# Shaping a minibinder against a Neisseriaceae lipoprotein

A tyrosine stands on a helix at this target's binding site, beside a patch of glycines, further tyrosines and charged loops. The target is an ABC-type transport auxiliary lipoprotein component domain-containing protein from Neisseriaceae. All structures and binding effects here are predicted by computer, and none is measured.

Target sequence: MKKYLWLAALGILSACASSADNNTHYHQLPDSAFHAPTQRNNEVAIQIVLAEPLKNENLLYQTDDYHLNFAQKNLWAAPLSDALAANLANKLNAFSGSHTYVPQPLADSNASILKVYFDRFQGTYRGETQISGYAQSANGARRPFVIATPQRGDGYTAMLDSLNAGLSEVAQIIAR

Starting binder, 65 residues: MEEKFDAAVEEAVAEIEGLDERTAAIRIAEAAERIMRRFGIDPDDDDAGWRLIQRLYREWKERRQ

Here is the predicted structure of the unmutated complex.
Amino acid sequence: MKKYLWLAALGILSACASSADNNTHYHQLPDSAFHAPTQRNNEVAIQIVLAEPLKNENLLYQTDDYHLNFAQKNLWAAPLSDALAANLANKLNAFSGSHTYVPQPLADSNASILKVYFDRFQGTYRGETQISGYAQSANGARRPFVIATPQRGDGYTAMLDSLNAGLSEVAQIIAR
Amino acid sequence: MEEKFDAAVEEAVAEIEGLDERTAAIRIAEAAERIMRRFGIDPDDDDAGWRLIQRLYREWKERRQ
């Protein structure tokens, strides 16, 4: 093996490695640890369905009406579908006295299914986050949601707070 | 260095001041990339890039008031 060939390759790898390895941040969606209720009445299983862009690990923001940025160094700490199921379960359980909402893998096998589809879950250039999709109850009723929530400050921490506030609006729509 | 960065931001906003929002957003994303390159900010630093886009958009919008 010639040292000179490897020195050239190492130089390239060192530049890429130094920029990638130390700067990646893993973000938790707020309120995404499921708080199992002590009393479980009439369980409803939350099934999250994601549009294709939301299936990646990248945090997302829209730079203009035509482009969506996939953050290369800012990633979800857990699968987004799992985080959303826990977040919505926690929020819905704060409203409900007659039903217990549980992420589908943790629910009773007899539980009815609440399907929540998301096609947007992202920051934007406009100083707000966007959440859109629909919730479908077991009886087939669909409730669409289109939520824009102001972002209080810049960057990903402010985006997460705005998205969490928007999920409270989604939970309210579901609970109606 | 901060003064030169702030001046570059102000200059970019002035160049797009009269544009409509859809066109301005595209030009803001382009300006952010250019400013990052000029000041040696890692093009893969998503957080820095997005914060700059947000700042450019906010300052652009304020000038239209």

The binder faces the target with its second and third helices and the loop between them. Each variant is built from and compared with the parent, the best design so far. Substitutions are always in the binder, and residues cited with numbers above 60 are the target's.

## Variant 1

Q: State how R to N at position 22, D to R at position 45 and W to Q at position 50 alter the predicted interaction.

A: It is greatly diminished, and no reliable pose emerges. In the parent, R22 forms a salt bridge with D65 and a hydrogen bond with Y66, while W50 lies against Y61, G123, Q151, G155, Y156 and M159. D45 has no lasting contact. Losing the large ring is a plausible cause, though its effect is not isolated.

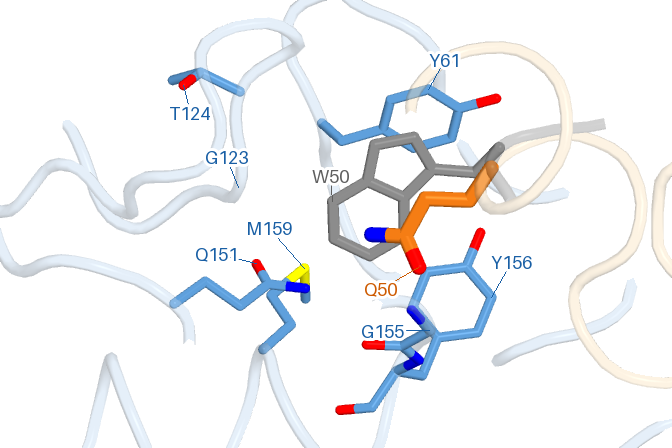
W to Q at position 50 near target Y61, Y156 and M159, with the old side chain gray, the new one orange and target residues blue. Throughout, dashed lines are the polar contacts of just the one model drawn; the text counts only contacts that most of the models share.

## Variant 2

Q: How do E to P at position 21, D to G at position 42 and R to K at position 51 look for binding?

A: Very poor; predicted binding deteriorates sharply. Two salt bridges vanish, E21 with R126 and D42 with K73, although D44 takes over at K73. K51 still rests against D154 and G155 but lacks arginine's hydrogen bond to the D154 backbone. Proline may also disturb helix 2.

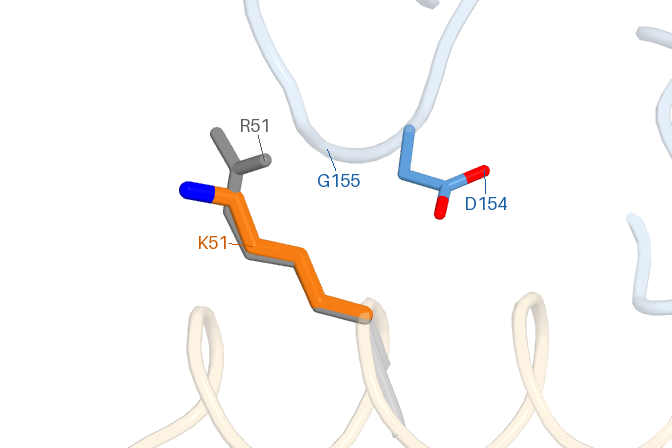
R to K at position 51 beside target D154 and G155.

## Variant 3

Q: What is the expected binding outcome of D to A at position 42, D to Y at position 46 and R to Y at position 51?

A: Probably much weaker binding, with no dependable pose. The parent's D46, in helix 3, nestles against A71, Q72 and Y156 and hydrogen-bonds to the backbone of Q72 and K73. A tyrosine may be too bulky there. The charges that D42 and R51 bring to K73 and D154 are also gone.

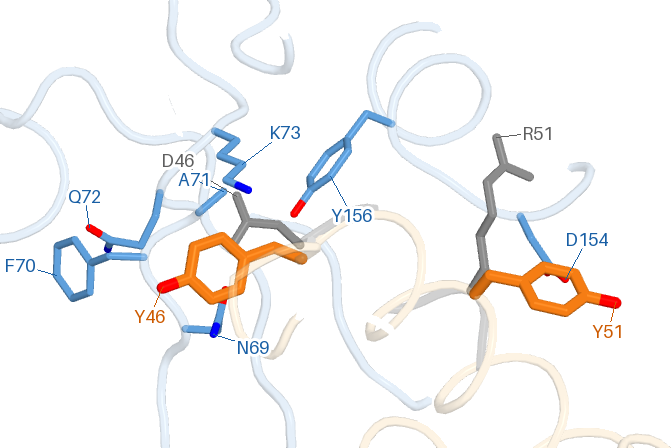
D to Y at position 46 and R to Y at position 51, overlaid on the parent's pose near target Q72, K73, D154 and Y156.

## Variant 4

Q: State how A to Y at position 29, D to W at position 42 and R to L at position 51 alter the modelled interaction.

A: It is severely diminished, and the binder's placement is uncertain. A29, in helix 2, only grazes T63, so what a ring does there is unclear. Tryptophan cannot reproduce the salt bridge to K73, nor can leucine's side chain hydrogen-bond to D154.

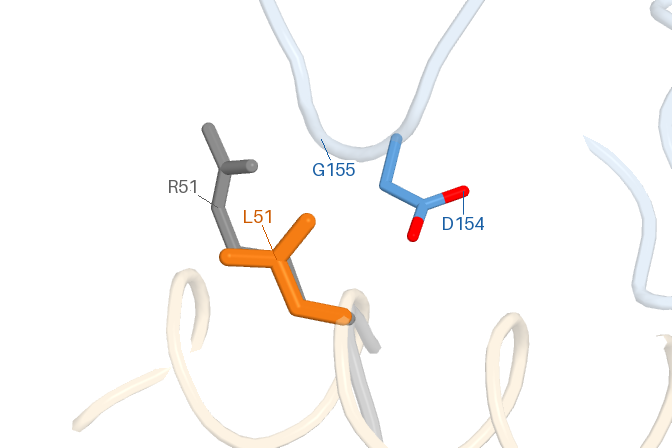
R to L at position 51, overlaid on the parent's pose beside target D154 and G155.

## Variant 5

Q: How do E to T at position 21, D to T at position 45 and D to E at position 46 look for binding?

A: Poor; predicted binding deteriorates. T21 merely brushes Y125 and R126, and position 45 remains unengaged. E46 loses aspartate's contacts, making only a hydrogen bond from its own backbone to N74, while D44 and D47 pick up new ones. Since the charge at 46 is conserved, side-chain length may matter there.

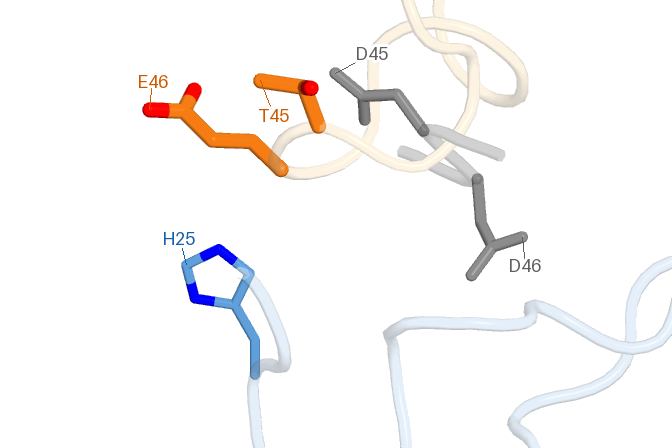
D to E at position 46 and D to T at position 45, with the parent overlaid on the new pose and the target's H25 drawn.

## Variant 6

Q: What is the expected binding outcome of D to E at position 44, Q to M at position 54 and Y to F at position 57?

A: Probably greatly diminished binding. Loop position 44 still just skims K73, and F57 keeps tyrosine's packing on Y125 and R126. The clearest change is in helix 3, where M54 turns to Y125, giving up glutamine's contact with D154 and hydrogen bond to the G155 backbone. R51 also loses its hydrogen bond, suggesting a loosened hold on that loop.

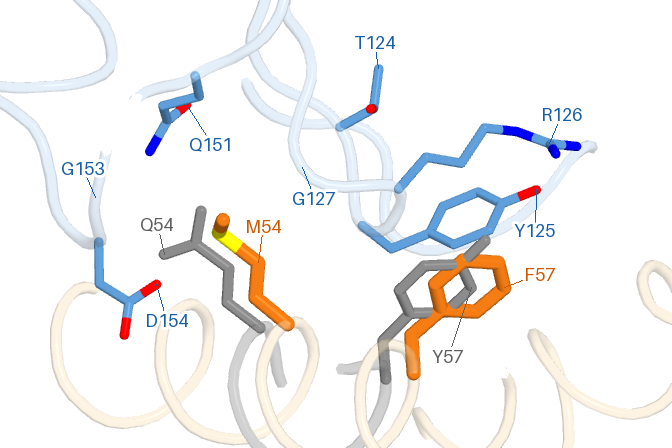
Q to M at position 54 and Y to F at position 57 near target Y125, R126 and D154.

## Variant 7

Q: State how A to Y at position 25 and D to I at position 46 alter the predicted interaction.

A: It is strongly diminished, and no trustworthy pose is found. A25 lies against D64 and Y125, where a ring might crowd the helix. Isoleucine has no side-chain oxygen to accept hydrogen bonds from the Q72 and K73 backbone. Either could be responsible.

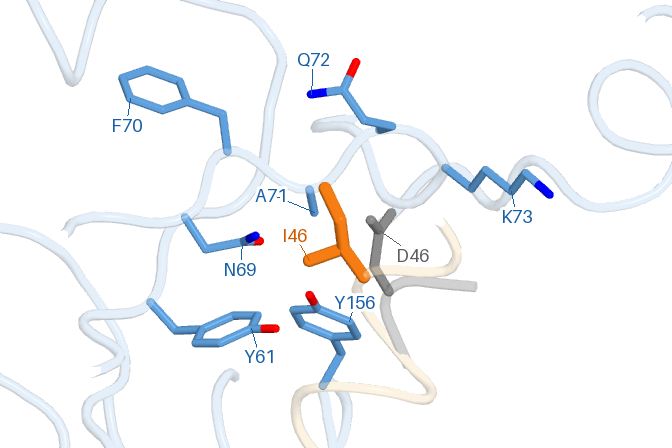
D to I at position 46, overlaid on the parent's pose near target A71, Q72, K73 and Y156.

## Variant 8

Q: How do I to H at position 26 and Q to N at position 54 look for binding?

A: Poor; binding is predicted to weaken. I26 packs against D64 and Y66, whereas H26 hardly reaches D64. N54 still meets D154 but loses the hydrogen bond to G155, presumably because it is one carbon shorter. A new contact between I53 and Y125 evidently does not compensate.

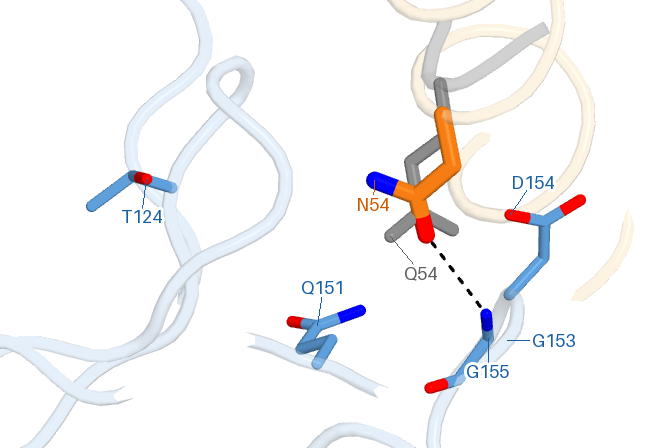
Q to N at position 54 near target Q151, D154 and G155.

## Variant 9

Q: What is the expected binding outcome of A to L at position 25 and G to N at position 49?

A: Probably unchanged binding, so the parent stays. L25 keeps alanine's partners, D64 and Y125. N49 hydrogen-bonds to Y61, which glycine scarcely reaches, and D46 gains a hydrogen bond to Y156. However, R22 loses its salt bridge and I26 its packing, so gains along helix 3 may cancel losses along helix 2.

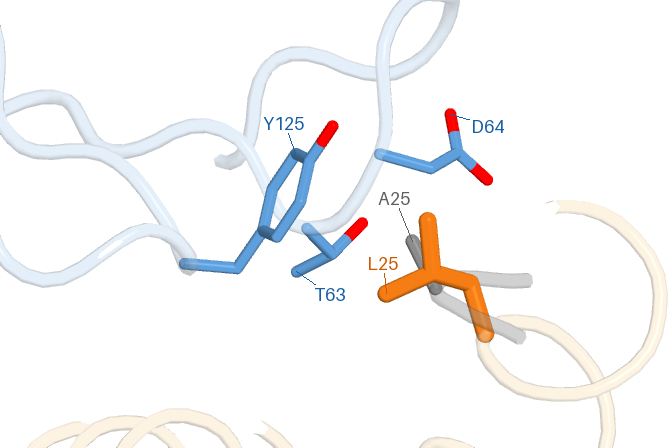
A to L at position 25 beside target T63, D64 and Y125.

## Variant 10

Q: State how W to Y at position 50 and Y to H at position 57 alter the predicted interaction.

A: It is enhanced, and this variant becomes the parent. Y50 keeps the packing on Y61, G155, Y156 and M159, gives up G123, and hydrogen-bonds to Q151. H57 stays against Y125 and R126 and adds a hydrogen bond to the Y125 backbone. Nearby, D46, D47 and I53 gain contacts. Rings that both pack and hydrogen-bond seem to suit this partly polar surface, though the credit cannot be divided.

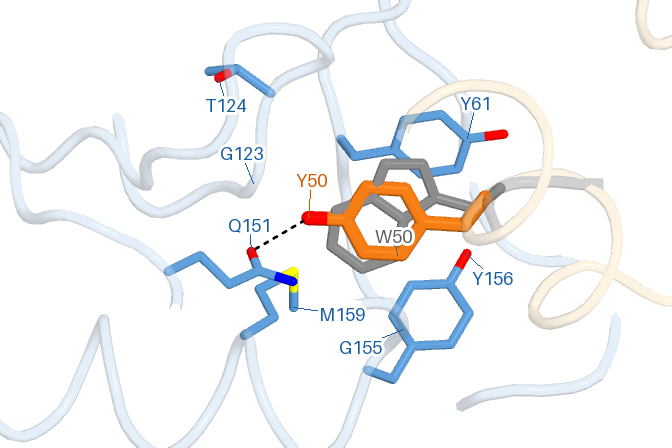
W to Y at position 50 among target Y61, Q151, G155, Y156 and M159.

## Variant 11

Q: How do I to Q at position 16, D to E at position 47 and L to M at position 56 look for binding?

A: Promising; predicted binding improves, and all three pass into the new parent. Positions 16 and 56 make no persistent target contact before or after. E47 keeps aspartate's packing and hydrogen bond at Y156 and also reaches G155, while D46 trades several contacts. The longer acid may help, but indirect effects of the other two remain possible.

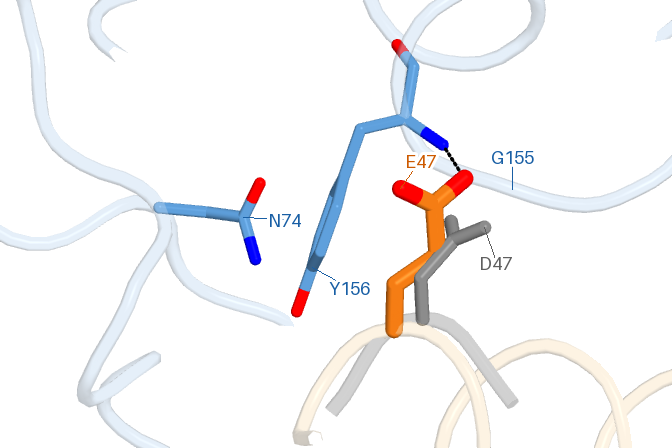
D to E at position 47 near target N74, G155 and Y156.

## Variant 12

Q: What is the expected binding outcome of E to D at position 21, R to L at position 51 and R to S at position 58?

A: Probably far weaker binding. D21 keeps its charge yet loses R126, apparently for lack of reach. L51 touches only G155, and S58 cannot replace arginine's salt bridge with D154. That target aspartate thus loses both of its arginine partners.

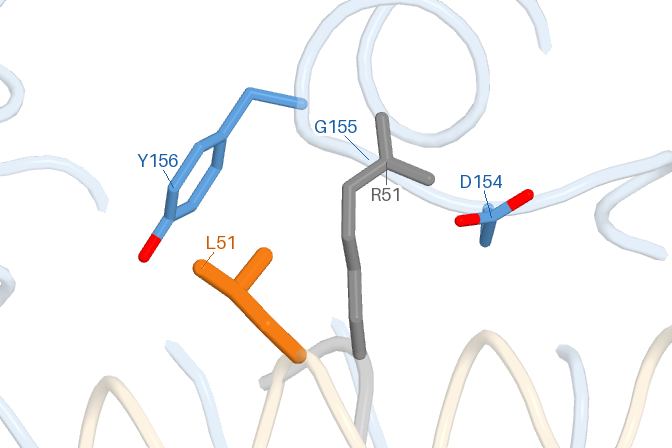
R to L at position 51 near target D154, G155 and Y156.

## Variant 13

Q: State how R to L at position 22, Q to N at position 54 and H to E at position 57 alter the modelled interaction.

A: It is greatly diminished, and the pose is unresolved. Leucine cannot make the hydrogen bond from R22 to Y66, asparagine may again fall short of G155, and glutamate removes the ring lying on Y125. These explanations rest on the parent's contacts alone.

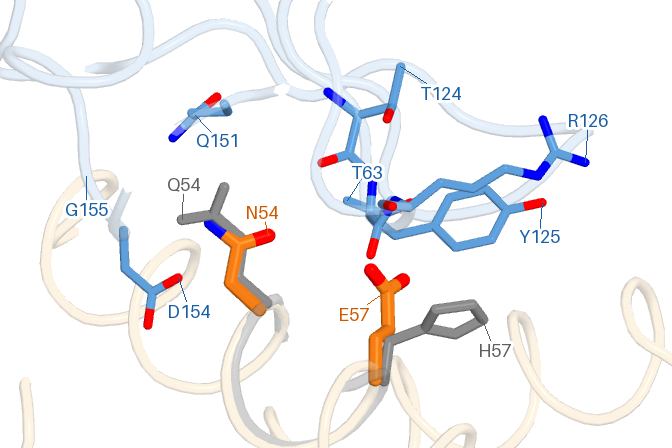
Q to N at position 54 and H to E at position 57, overlaid on the parent's pose near target Y125, R126, D154 and G155.

## Variant 14

Q: How do D to S at position 46 and R to M at position 58 look for binding?

A: Poor; computed binding deteriorates. S46 preserves much of aspartate's network, including hydrogen bonds to Q72, N74 and Y156, but loses the one to the K73 backbone. M58 leaves D154, although R51 now forms a salt bridge there. A small polar residue seems to fit position 46, so the loss may lie in either missing charge.

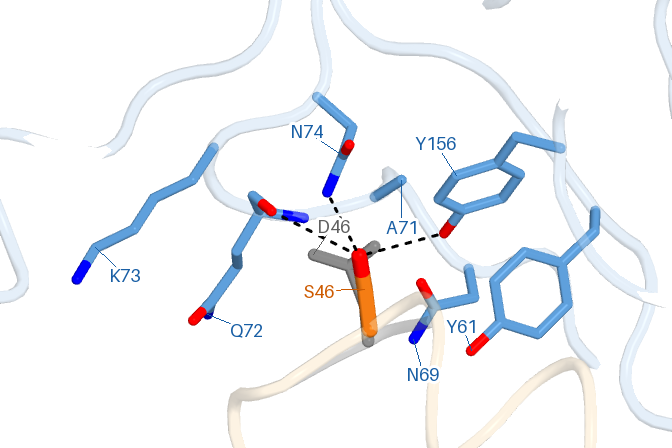
D to S at position 46 among target Q72, K73, N74 and Y156.

## Variant 15

Q: What is the expected binding outcome of E to A at position 21, Y to N at position 50 and I to V at position 53?

A: Probably much diminished binding, without a credible pose. Alanine cannot pair with R126, and valine shortens a side chain that packs on T63 and Y125. Asparagine, like glutamine in variant 1, removes the ring at 50, which suggests that hydrogen-bonding ability alone is insufficient there.

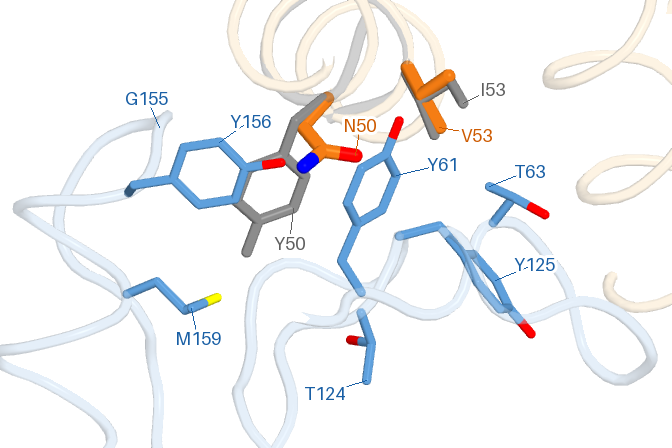
Y to N at position 50 and I to V at position 53, overlaid on the parent's pose near target Y61, T63, Y125 and Y156.

## Variant 16

Q: State how E to V at position 21, D to A at position 42 and Q to H at position 54 alter the predicted interaction.

A: It is diminished. Both salt bridges, to R126 and K73, are lost, with D44 again stepping in at K73. H54 leaves D154 and G155 to pack on Q151 and hydrogen-bond to the T124 backbone, and I53 loses Y125. The replacement contacts appear to be worth less than the originals.

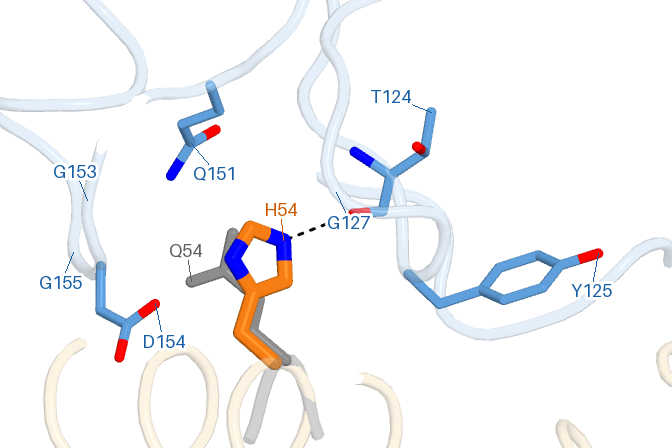
Q to H at position 54 near target T124, Q151, D154 and G155.

## Variant 17

Q: How do G to D at position 18, E to L at position 33 and G to F at position 49 look for binding?

A: Promising; predicted binding improves, and this becomes the parent. Neither 18 nor 33 holds a target contact, before or after. F49 packs on Y61 and T63, filling space that glycine leaves open, while D46 gains hydrogen bonds and Y50 meets G123. The new ring is the likeliest contributor, although it is not tested alone.

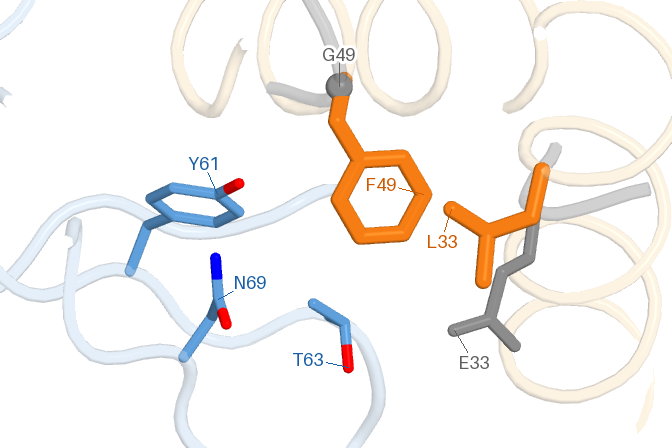
G to F at position 49 and E to L at position 33, with target Y61, T63 and N69.

## Variant 18

Q: What is the expected binding outcome of A to Y at position 25 and R to K at position 58?

A: Probably greatly diminished binding. Y25 keeps Y125 but loses D64, and K58, despite its charge, does not hold D154. R22 loses its packing on D65, and Y50 its contacts with G123 and T124. Leucine is tolerated at 25 in variant 9, so tyrosine may exceed the available room and shift the binder.

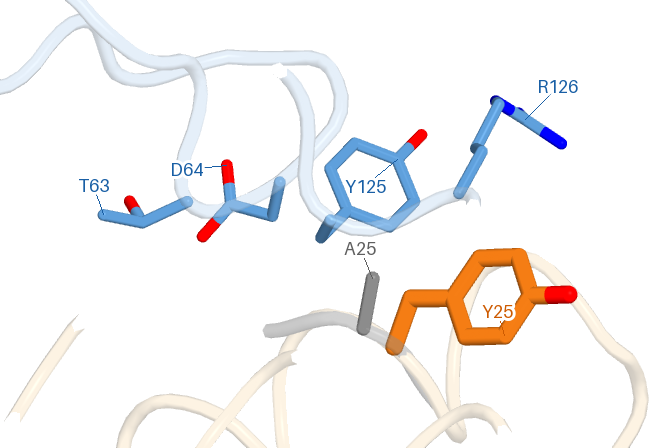
A to Y at position 25 near target T63, D64, Y125 and R126.

## What this target wants

The best design is variant 17, which also carries the substitutions of variants 10 and 11. It is predicted to bind far better than the starting binder, and its modelled interface is a confident one.

Final binder: MEEKFDAAVEEAVAEQEDLDERTAAIRIAEAALRIMRRFGIDPDDDEAFYRLIQRMHREWKERRQ

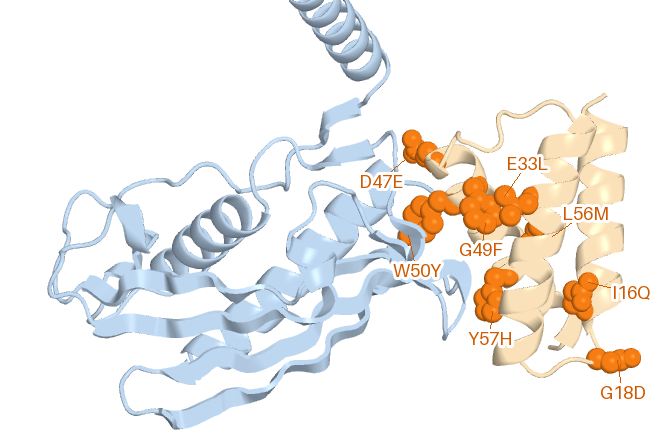
The final complex, with the target pale blue, the binder pale orange and side chains that differ from the start as orange spheres.

Because substitutions come in groups, each preference is an inference. The predictions favor an aromatic center on helix 3: F49 on Y61 and T63, and Y50 against Y61, Y156 and M159, with hydrogen bonds to Q151 and T124. I53 and H57 extend this packing to Y125.

Around that center, they favor polar side chains of the proper length. Short, acidic D46 meets the loop from A71 to N74, while longer E47 and Q54 reach the backbone at Y156 and G155. Charges complement the rim: E21 with R126, R22 with D65, D42 with K73, and R51 and R58 at D154. On helix 2, compact A25 and nonpolar I26 lie against D64.

The predictions disfavor removing the ring at 50, placing tyrosine at 25, enlarging 46, replacing Q54 and stripping the rim charges. Even variants with charge-preserving swaps at 21, 46, 51 or 58 fare worse, so a side chain probably needs suitable reach and shape as well as charge.